# Reshaping a minibinder against an XRE-family helix-turn-helix domain

The target is the XRE-family HTH domain of a DNA-binding transcriptional regulator from Oceanospirillaceae.

Target sequence: MGMSISVSEKIRAIRDSEGMGRKAFADKLGISQRTLESIENKGTDPSSSILKAICKGYPAYTFWLTLDTVNPEIGQISPELKETASEYGKTGTDTE

Starting binder: DKEILEMFKQMIKAANEGKGDEYLKLRKEAEKVLAELKKEAKDDEDDEDVELYKFIFNQVFSSSYKKMIAKKAKRAAAAQ

The predicted pose of the binder on its target:
């Protein structure tokens, strides 16, 4: 239970969960592809500007990425939770 | 720096536990810390940190608190 993955690993997991290549992900967020490669491949700590850009582009991961917690009732998820919800056929925490 | 993130975690925990008074106290304390960080900011990196924390704070406040308070009120009514 004490295992928490690094911020760099979380960024890669978000990108993979959204099905995006690095160039598309970087372009969407307005960040440098070179910077994203450094984060994912070398484990470079992302700046606060990079973290904010990711959270603005994918707000559902904000708590997981920055606070290491989830709250599905308000739409705050992790890639693992998204995978589990997809397995159930997109059930309805999004209902009303 | 890390102090503010711990305060956000405690706000979420208090909201999850239905402790509205504790949540509001933590919110006020977090607002004070954010204001102090903004006043103490000396360069672009400090400004970027403050902007990230403000973004997280807004997510913590508006999403978690409102939805959970509404849901807690609904459960209390159903339990009657």
């Amino acid at each position: 239970m004490g295992m928490s993955i690094s911020v760099s690993e979380k960024i890669r997991a978000i990108r993979d969960s959204e099905g995006m290549g690095r160039k598309a992900f970087a372009d969407k967020l307005g960040i440098s592809q070179r910077t994203l490669e450094s984060i994912e491949n070398k484990g470079t700590d992302p700046s606060s500007s990079i973290l904010k850009a990711i959270c603005k582009g994918y707000p559902a991961y904000t708590f997981w990425l920055t606070l290491d917690t989830v709250n599905p009732e308000i739409g705050q998820i992790s890639p693992e939770l998204k995978e589990t919800a997809s397995e159930y056929g997109k059930t309805g925490t999004d209902t009303e | 720096d890390k102090e503010i993130l711990e305060m956000f975690k405690q706000m979420i925990k208090a909201a999850n536990e239905g402790k509205g008074d504790e949540y509001l106290k933590l919110r006020k304390e977090a607002e004070k810390v954010l204001a102090e960080l903004k006043k103490e900011a000396k360069d672009d990196e400090d400004d970027e940190d403050v902007e990230l924390y403000k973004f997280i704070f807004n997510q913590v406040f508006s999403s978690s608190y409102k939805k959970m308070i509404a849901k807690k009120a609904k459960r209390a009514a159903a339990a009657q």

All structures and outcomes here are computed predictions, untested by experiment.

## Helix 3 and its partners on helix 1

Bearing K67R, the binder is predicted to bind about as strongly as the starting design. Neither lysine nor arginine holds a steady target contact from this helix 3 position, so exchanging one positive charge for another seems to matter little. The starting design remains the running best.

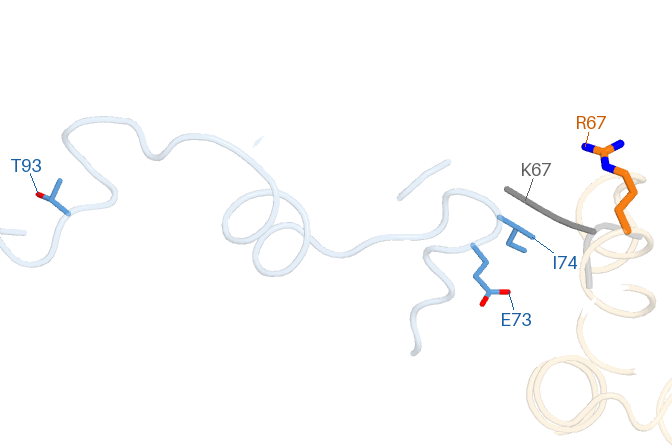
K67R near target E73, I74 and T93, with the old side chain gray, the new one orange and target residues blue. The close-ups each come from a single predicted structure, whose polar contacts are dashed; only those that persist from model to model count as bonds in the text.

The K9M/D49N/I56V candidate is expected to bind far less tightly than the running best. On helix 1, M9 only grazes target L67, which K9 lay against. On helix 3, the shorter V56 keeps target T66 but loses target L67, while N49 preserves the hydrogen bond to target S48. Binder E48 also leaves target S49, and binder E51 loses its salt bridge to target K52. No single replacement can be blamed.

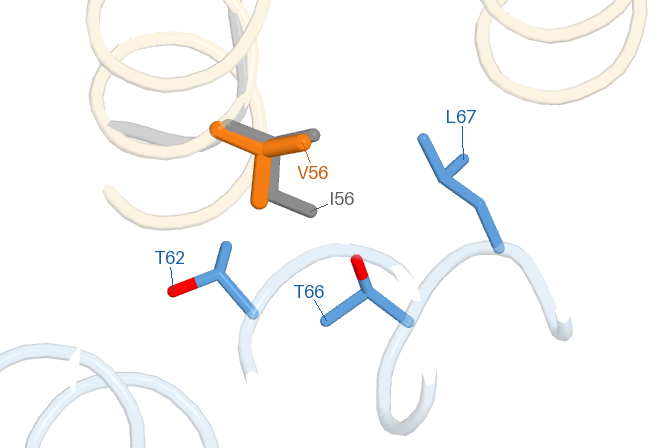
I56V beside target T62, T66 and L67.

E48V/L52I/F55Q engages the target far less strongly in the prediction, with no reliable placement of the binder. In the running best, binder E48 meets target S49, L52 rests against target S48, L51 and K52, and F55 covers target C55, K56 and T62. Changing leucine's branching while trading an aromatic ring for a polar amide may disrupt this patch.

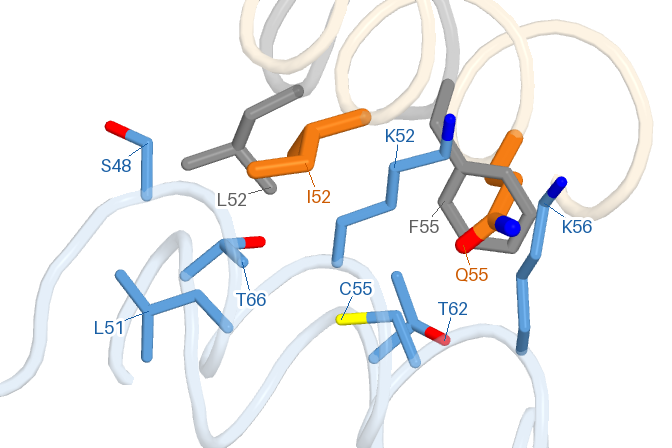
L52I and F55Q with target S48, L51, K52, C55, K56, T62 and T66.

With D49V/F55Y/S63R, the binder is predicted to bind less strongly. Y55 hydrogen bonds to the backbone of target C55 but gives up target T62. V49 cannot keep aspartate's hydrogen bond to target S48, R63 finds no lasting partner, and the salt bridge from binder E51 disappears. The gain apparently does not cover the losses.

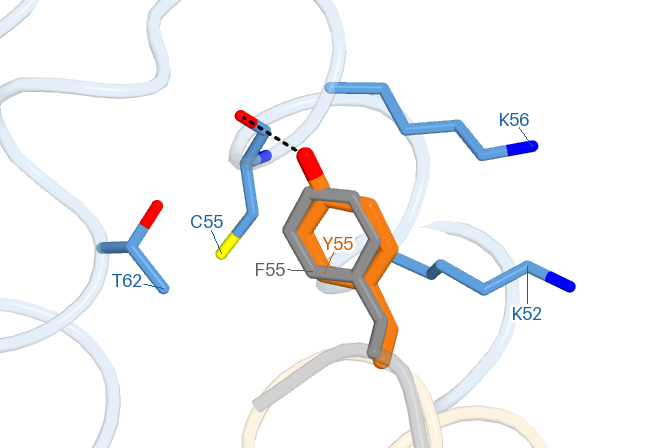
F55Y among target K52, C55, K56 and T62.

Taken alone, I56L is expected to bind about as tightly as the running best, which stays unchanged. Leucine retains target T66 and lets go of target L67. An aliphatic side chain of the same size seems acceptable here, even without that contact.

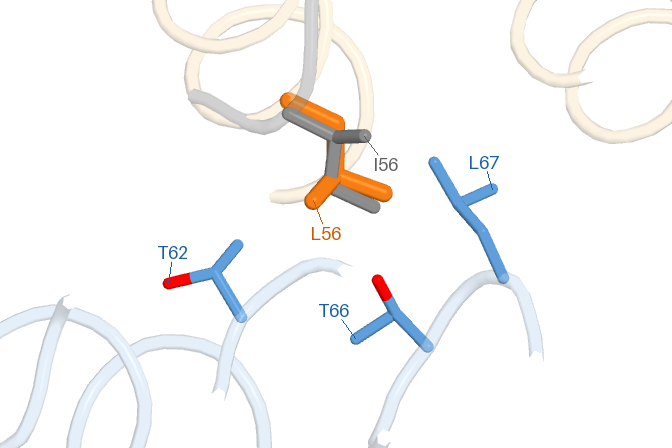
I56L beside target T62, T66 and L67.

The I56S/V60T/K67Y candidate engages the target far less strongly in the model, and its docking is uncertain. Binder I56 and V60 had met target T66, L67 and F63. Placing hydroxyl groups against this largely nonpolar surface is plausibly costly, though the effect of Y67 cannot be separated.

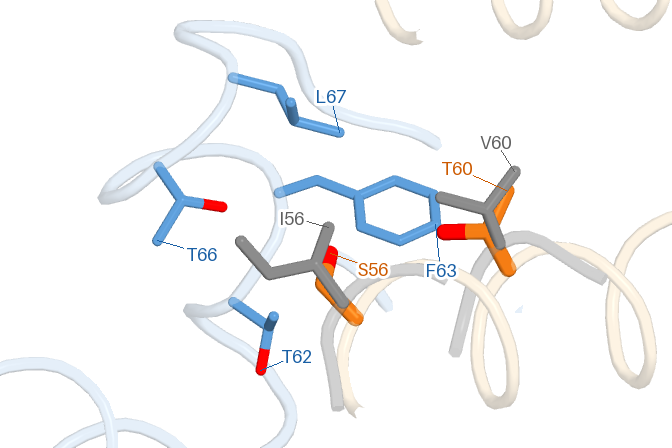
V60T and I56S, overlaid on the earlier design's pose, with target T62, F63, T66 and L67.

Bearing F55V/S63L/K67L, the binder is predicted to bind far more strongly, and this candidate becomes the running best. Binder positions 63 and 67 previously had no steady contacts. Now L63 nestles against target F63, I74 and Q76, and binder L67 against target E73 and I74. The smaller V55 sits against target K52 and K56, leaving C55 and T62. Binder Q59 now hydrogen bonds to target T62 and the C55 backbone, and binder I56 also reaches T62.

Binder E48's contact with target S49 and binder E51's salt bridge fade. The leucines probably extend the hydrophobic interface while valine makes room for Q59, but the credit belongs to the set.

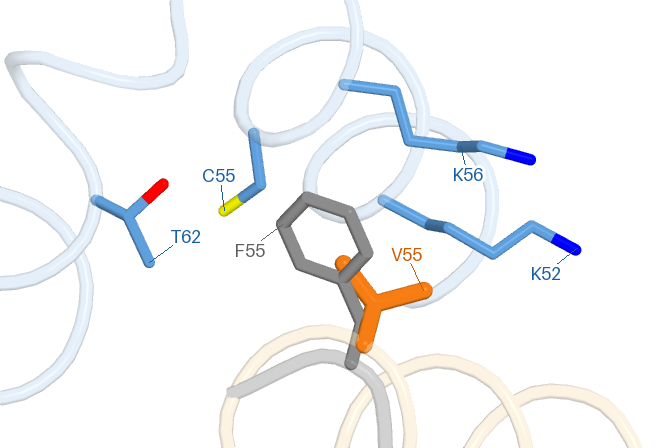
F55V among target K52, C55, K56 and T62.

## Helix 1 around target L67

On this new background, F8I is expected to bind far less tightly. Isoleucine still touches target L67, as phenylalanine did, but binder I56 loses target T62. The larger ring may help seat helix 3, although the contacts alone do not explain so large a drop.

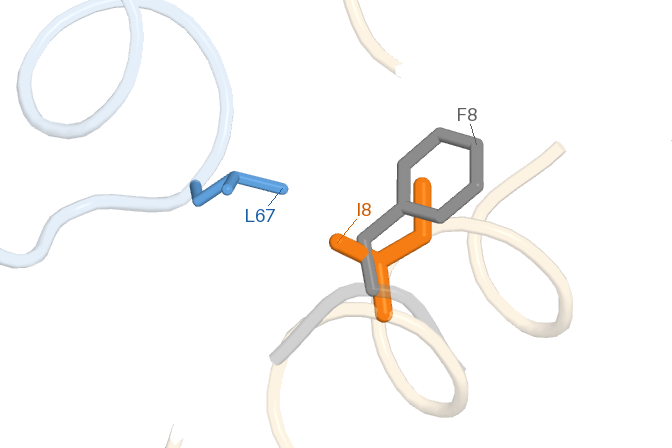
F8I next to target L67.

The L5N candidate engages the target far less strongly in the prediction. Binder L5 made a nonpolar contact with target L67, whereas asparagine hydrogen bonds to that residue's backbone. Binder K9 also loses target L67, and binder I56 loses target T62. The new bond appears a poor trade for leucine's fit.

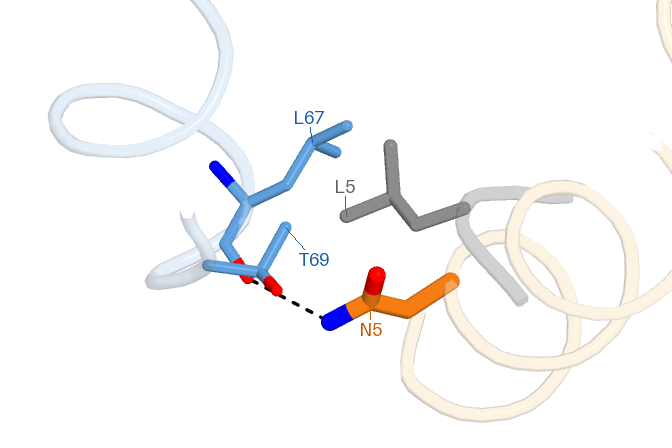
L5N near target L67 and T69, with the old binder overlaid on the new pose.

## The middle of helix 3

Bearing I56F, the binder is predicted to bind far less strongly and has no dependable docked position. Isoleucine fits against target T62, T66 and L67, where a rigid ring is probably too bulky.

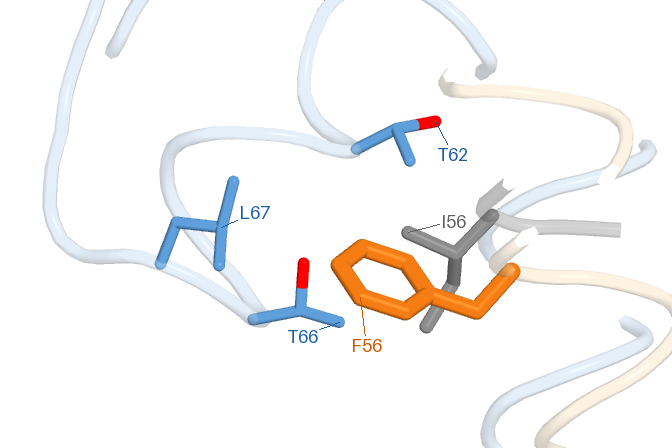
I56F beside target T62, T66 and L67.

Together, I56V/Q59N/L67F are expected to make binding far weaker. Binder V56 and F67 keep their predecessors' partners. The shorter N59 still hydrogen bonds to target T62, but exchanges the backbone of target C55 for target Q76. Glutamine's reach may matter, yet these modest contact changes do not identify the cause.

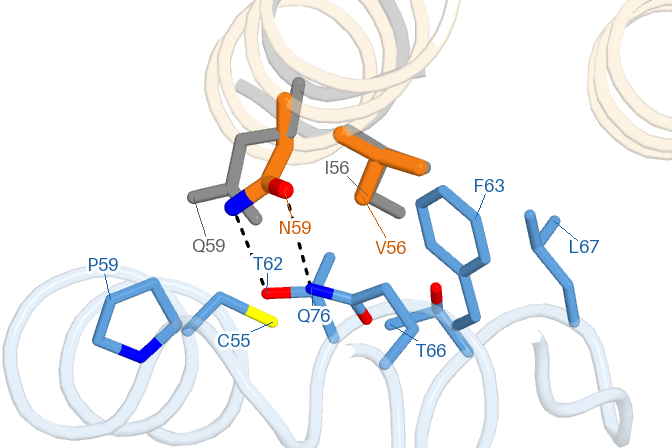
Q59N and I56V with target C55, P59, T62, F63, T66, L67 and Q76.

The L52Y candidate engages the target far less strongly in the model. Tyrosine retains leucine's neighbors, target S48, L51 and K52. However, binder I56 moves from target T62 and T66 toward C55, and binder K9 loses target L67. The larger ring seems to push the binder out of its seat.

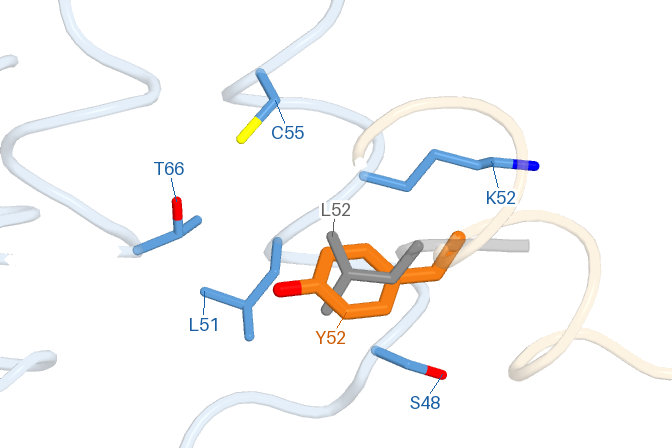
L52Y among target S48, L51, K52, C55 and T66.

## Around the rim and center of the interface

With L5I/E48T/K71N, the binder is predicted to bind far less strongly. I5 still meets target L67, T48 settles against target S48, and binder E51 contacts target K52. But neutral N71 cannot keep binder K71's salt bridge to target E73, and binder K9 and I56 lose target L67 and T62, respectively. Both the missing charge and the altered shape at position 5 could contribute.

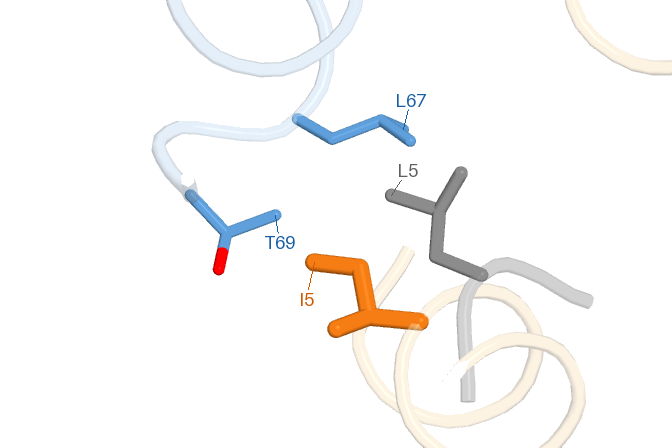
L5I near target L67 and T69, with the old binder overlaid on the new pose.

The E51L/L52M/I56A candidate is expected to bind far less tightly, and the model cannot place it with confidence. Binder E51 only brushed target K52, while L52 and I56 each sat among several target residues. Alanine probably leaves a gap at position 56, and flexible methionine may fit less snugly at 52.

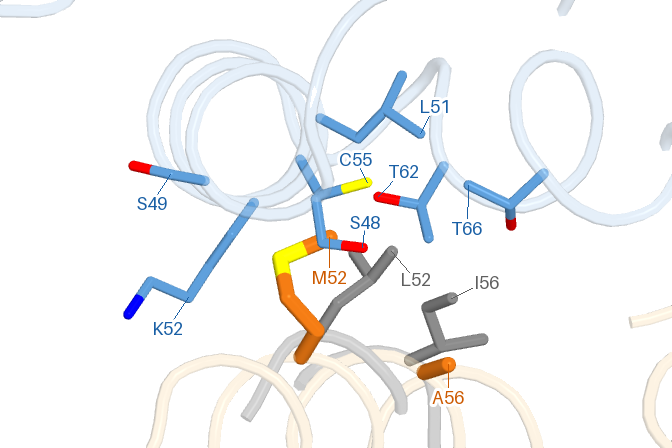
L52M and I56A, overlaid on the earlier design's pose, with target S48, S49, L51, K52, C55, T62 and T66.

N16Q/E48I/D49G engages the target less strongly in the prediction. Q16 keeps the hydrogen bond to target N71, I48 makes fuller contact with target S48 and S49, and binder E51 regains its salt bridge to target K52. Glycine, however, drops the hydrogen bond to target S48 and tends to destabilize helices, which may outweigh those gains.

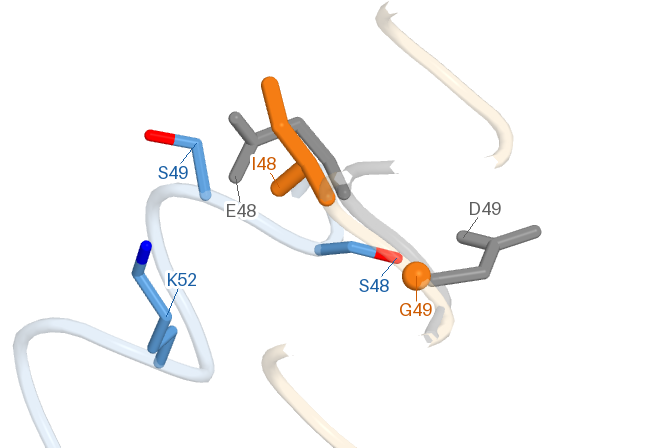
E48I and D49G near target S48, S49 and K52.

Bearing K9R, the binder is predicted to bind more strongly, making this the running best. Arginine keeps lysine's contact with target L67 and adds a hydrogen bond to its backbone. Its longer reach and guanidinium group likely supply that bond without sacrificing packing, a sacrifice that L5N did make.

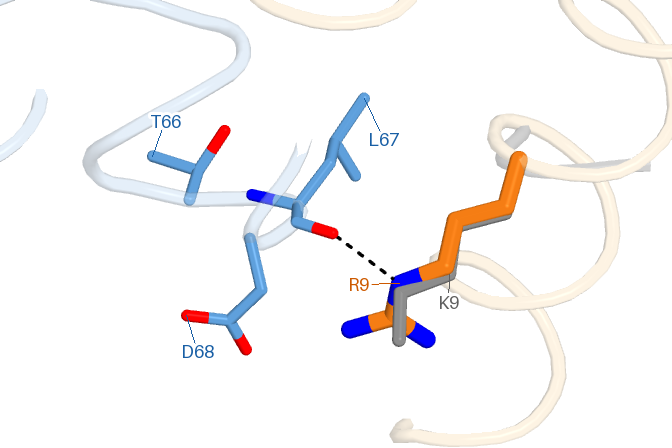
K9R beside target T66, L67 and D68.

Taken alone, I56Y is expected to bind far less tightly than the running best. Tyrosine hydrogen bonds to target T66 and reaches target K52 and C55, but leaves target L67. Binder L67 picks up target N71, while binder D49, L52 and V55 lose their links to target S48, L51 and K52, respectively. As with I56F, the ring seems too large, and its new contacts come at its neighbors' expense.

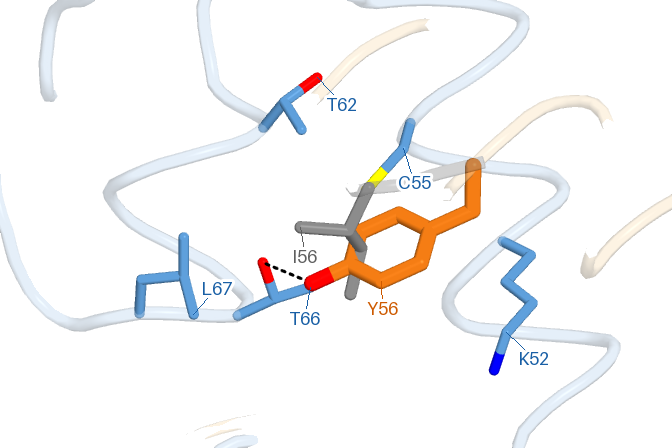
I56Y among target K52, C55, T62, T66 and L67.

## What this target wants

The best design overall carries K9R/F55V/S63L/K67L. It has a confidently modelled interface and is predicted to bind far more strongly than the starting design.

Final binder: DKEILEMFRQMIKAANEGKGDEYLKLRKEAEKVLAELKKEAKDDEDDEDVELYKVIFNQVFSLSYKLMIAKKAKRAAAAQ

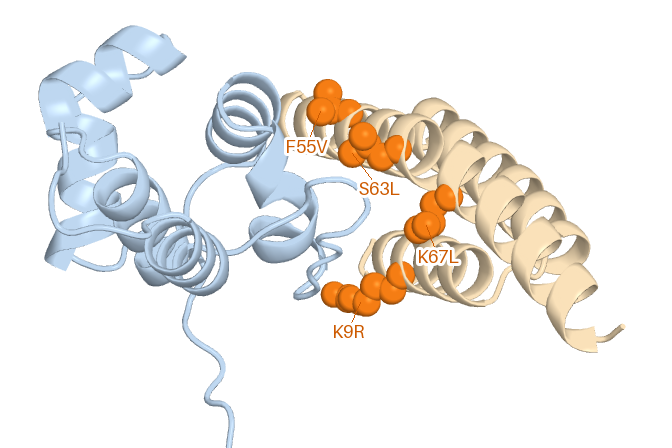
The final complex, with the target pale blue, the binder pale orange and side chains that differ from the start shown as orange spheres.

On binder helix 1, the predictions favor L5 and aromatic F8 against target L67, with R9 bonding to its backbone. Binder I12 meets target F63, and N16 hydrogen bonds to target N71.

On helix 3, they favor aliphatic side chains: leucine at 52, isoleucine or possibly leucine at 56, and valine at 60 against target F63. A small valine at 55 is favored in combination with leucines at 63 and 67, which cover target I74. Binder D49, Q59 and K71 provide polar links to target S48, C55 and T62, and E73, respectively, though none was tested alone.

The predictions argue against aromatic rings at binder positions 52 and 56, against L5N and F8I, and, less directly, against small or polar residues at 56 and 60. An added hydrogen bond appears worthwhile when the surrounding nonpolar fit survives.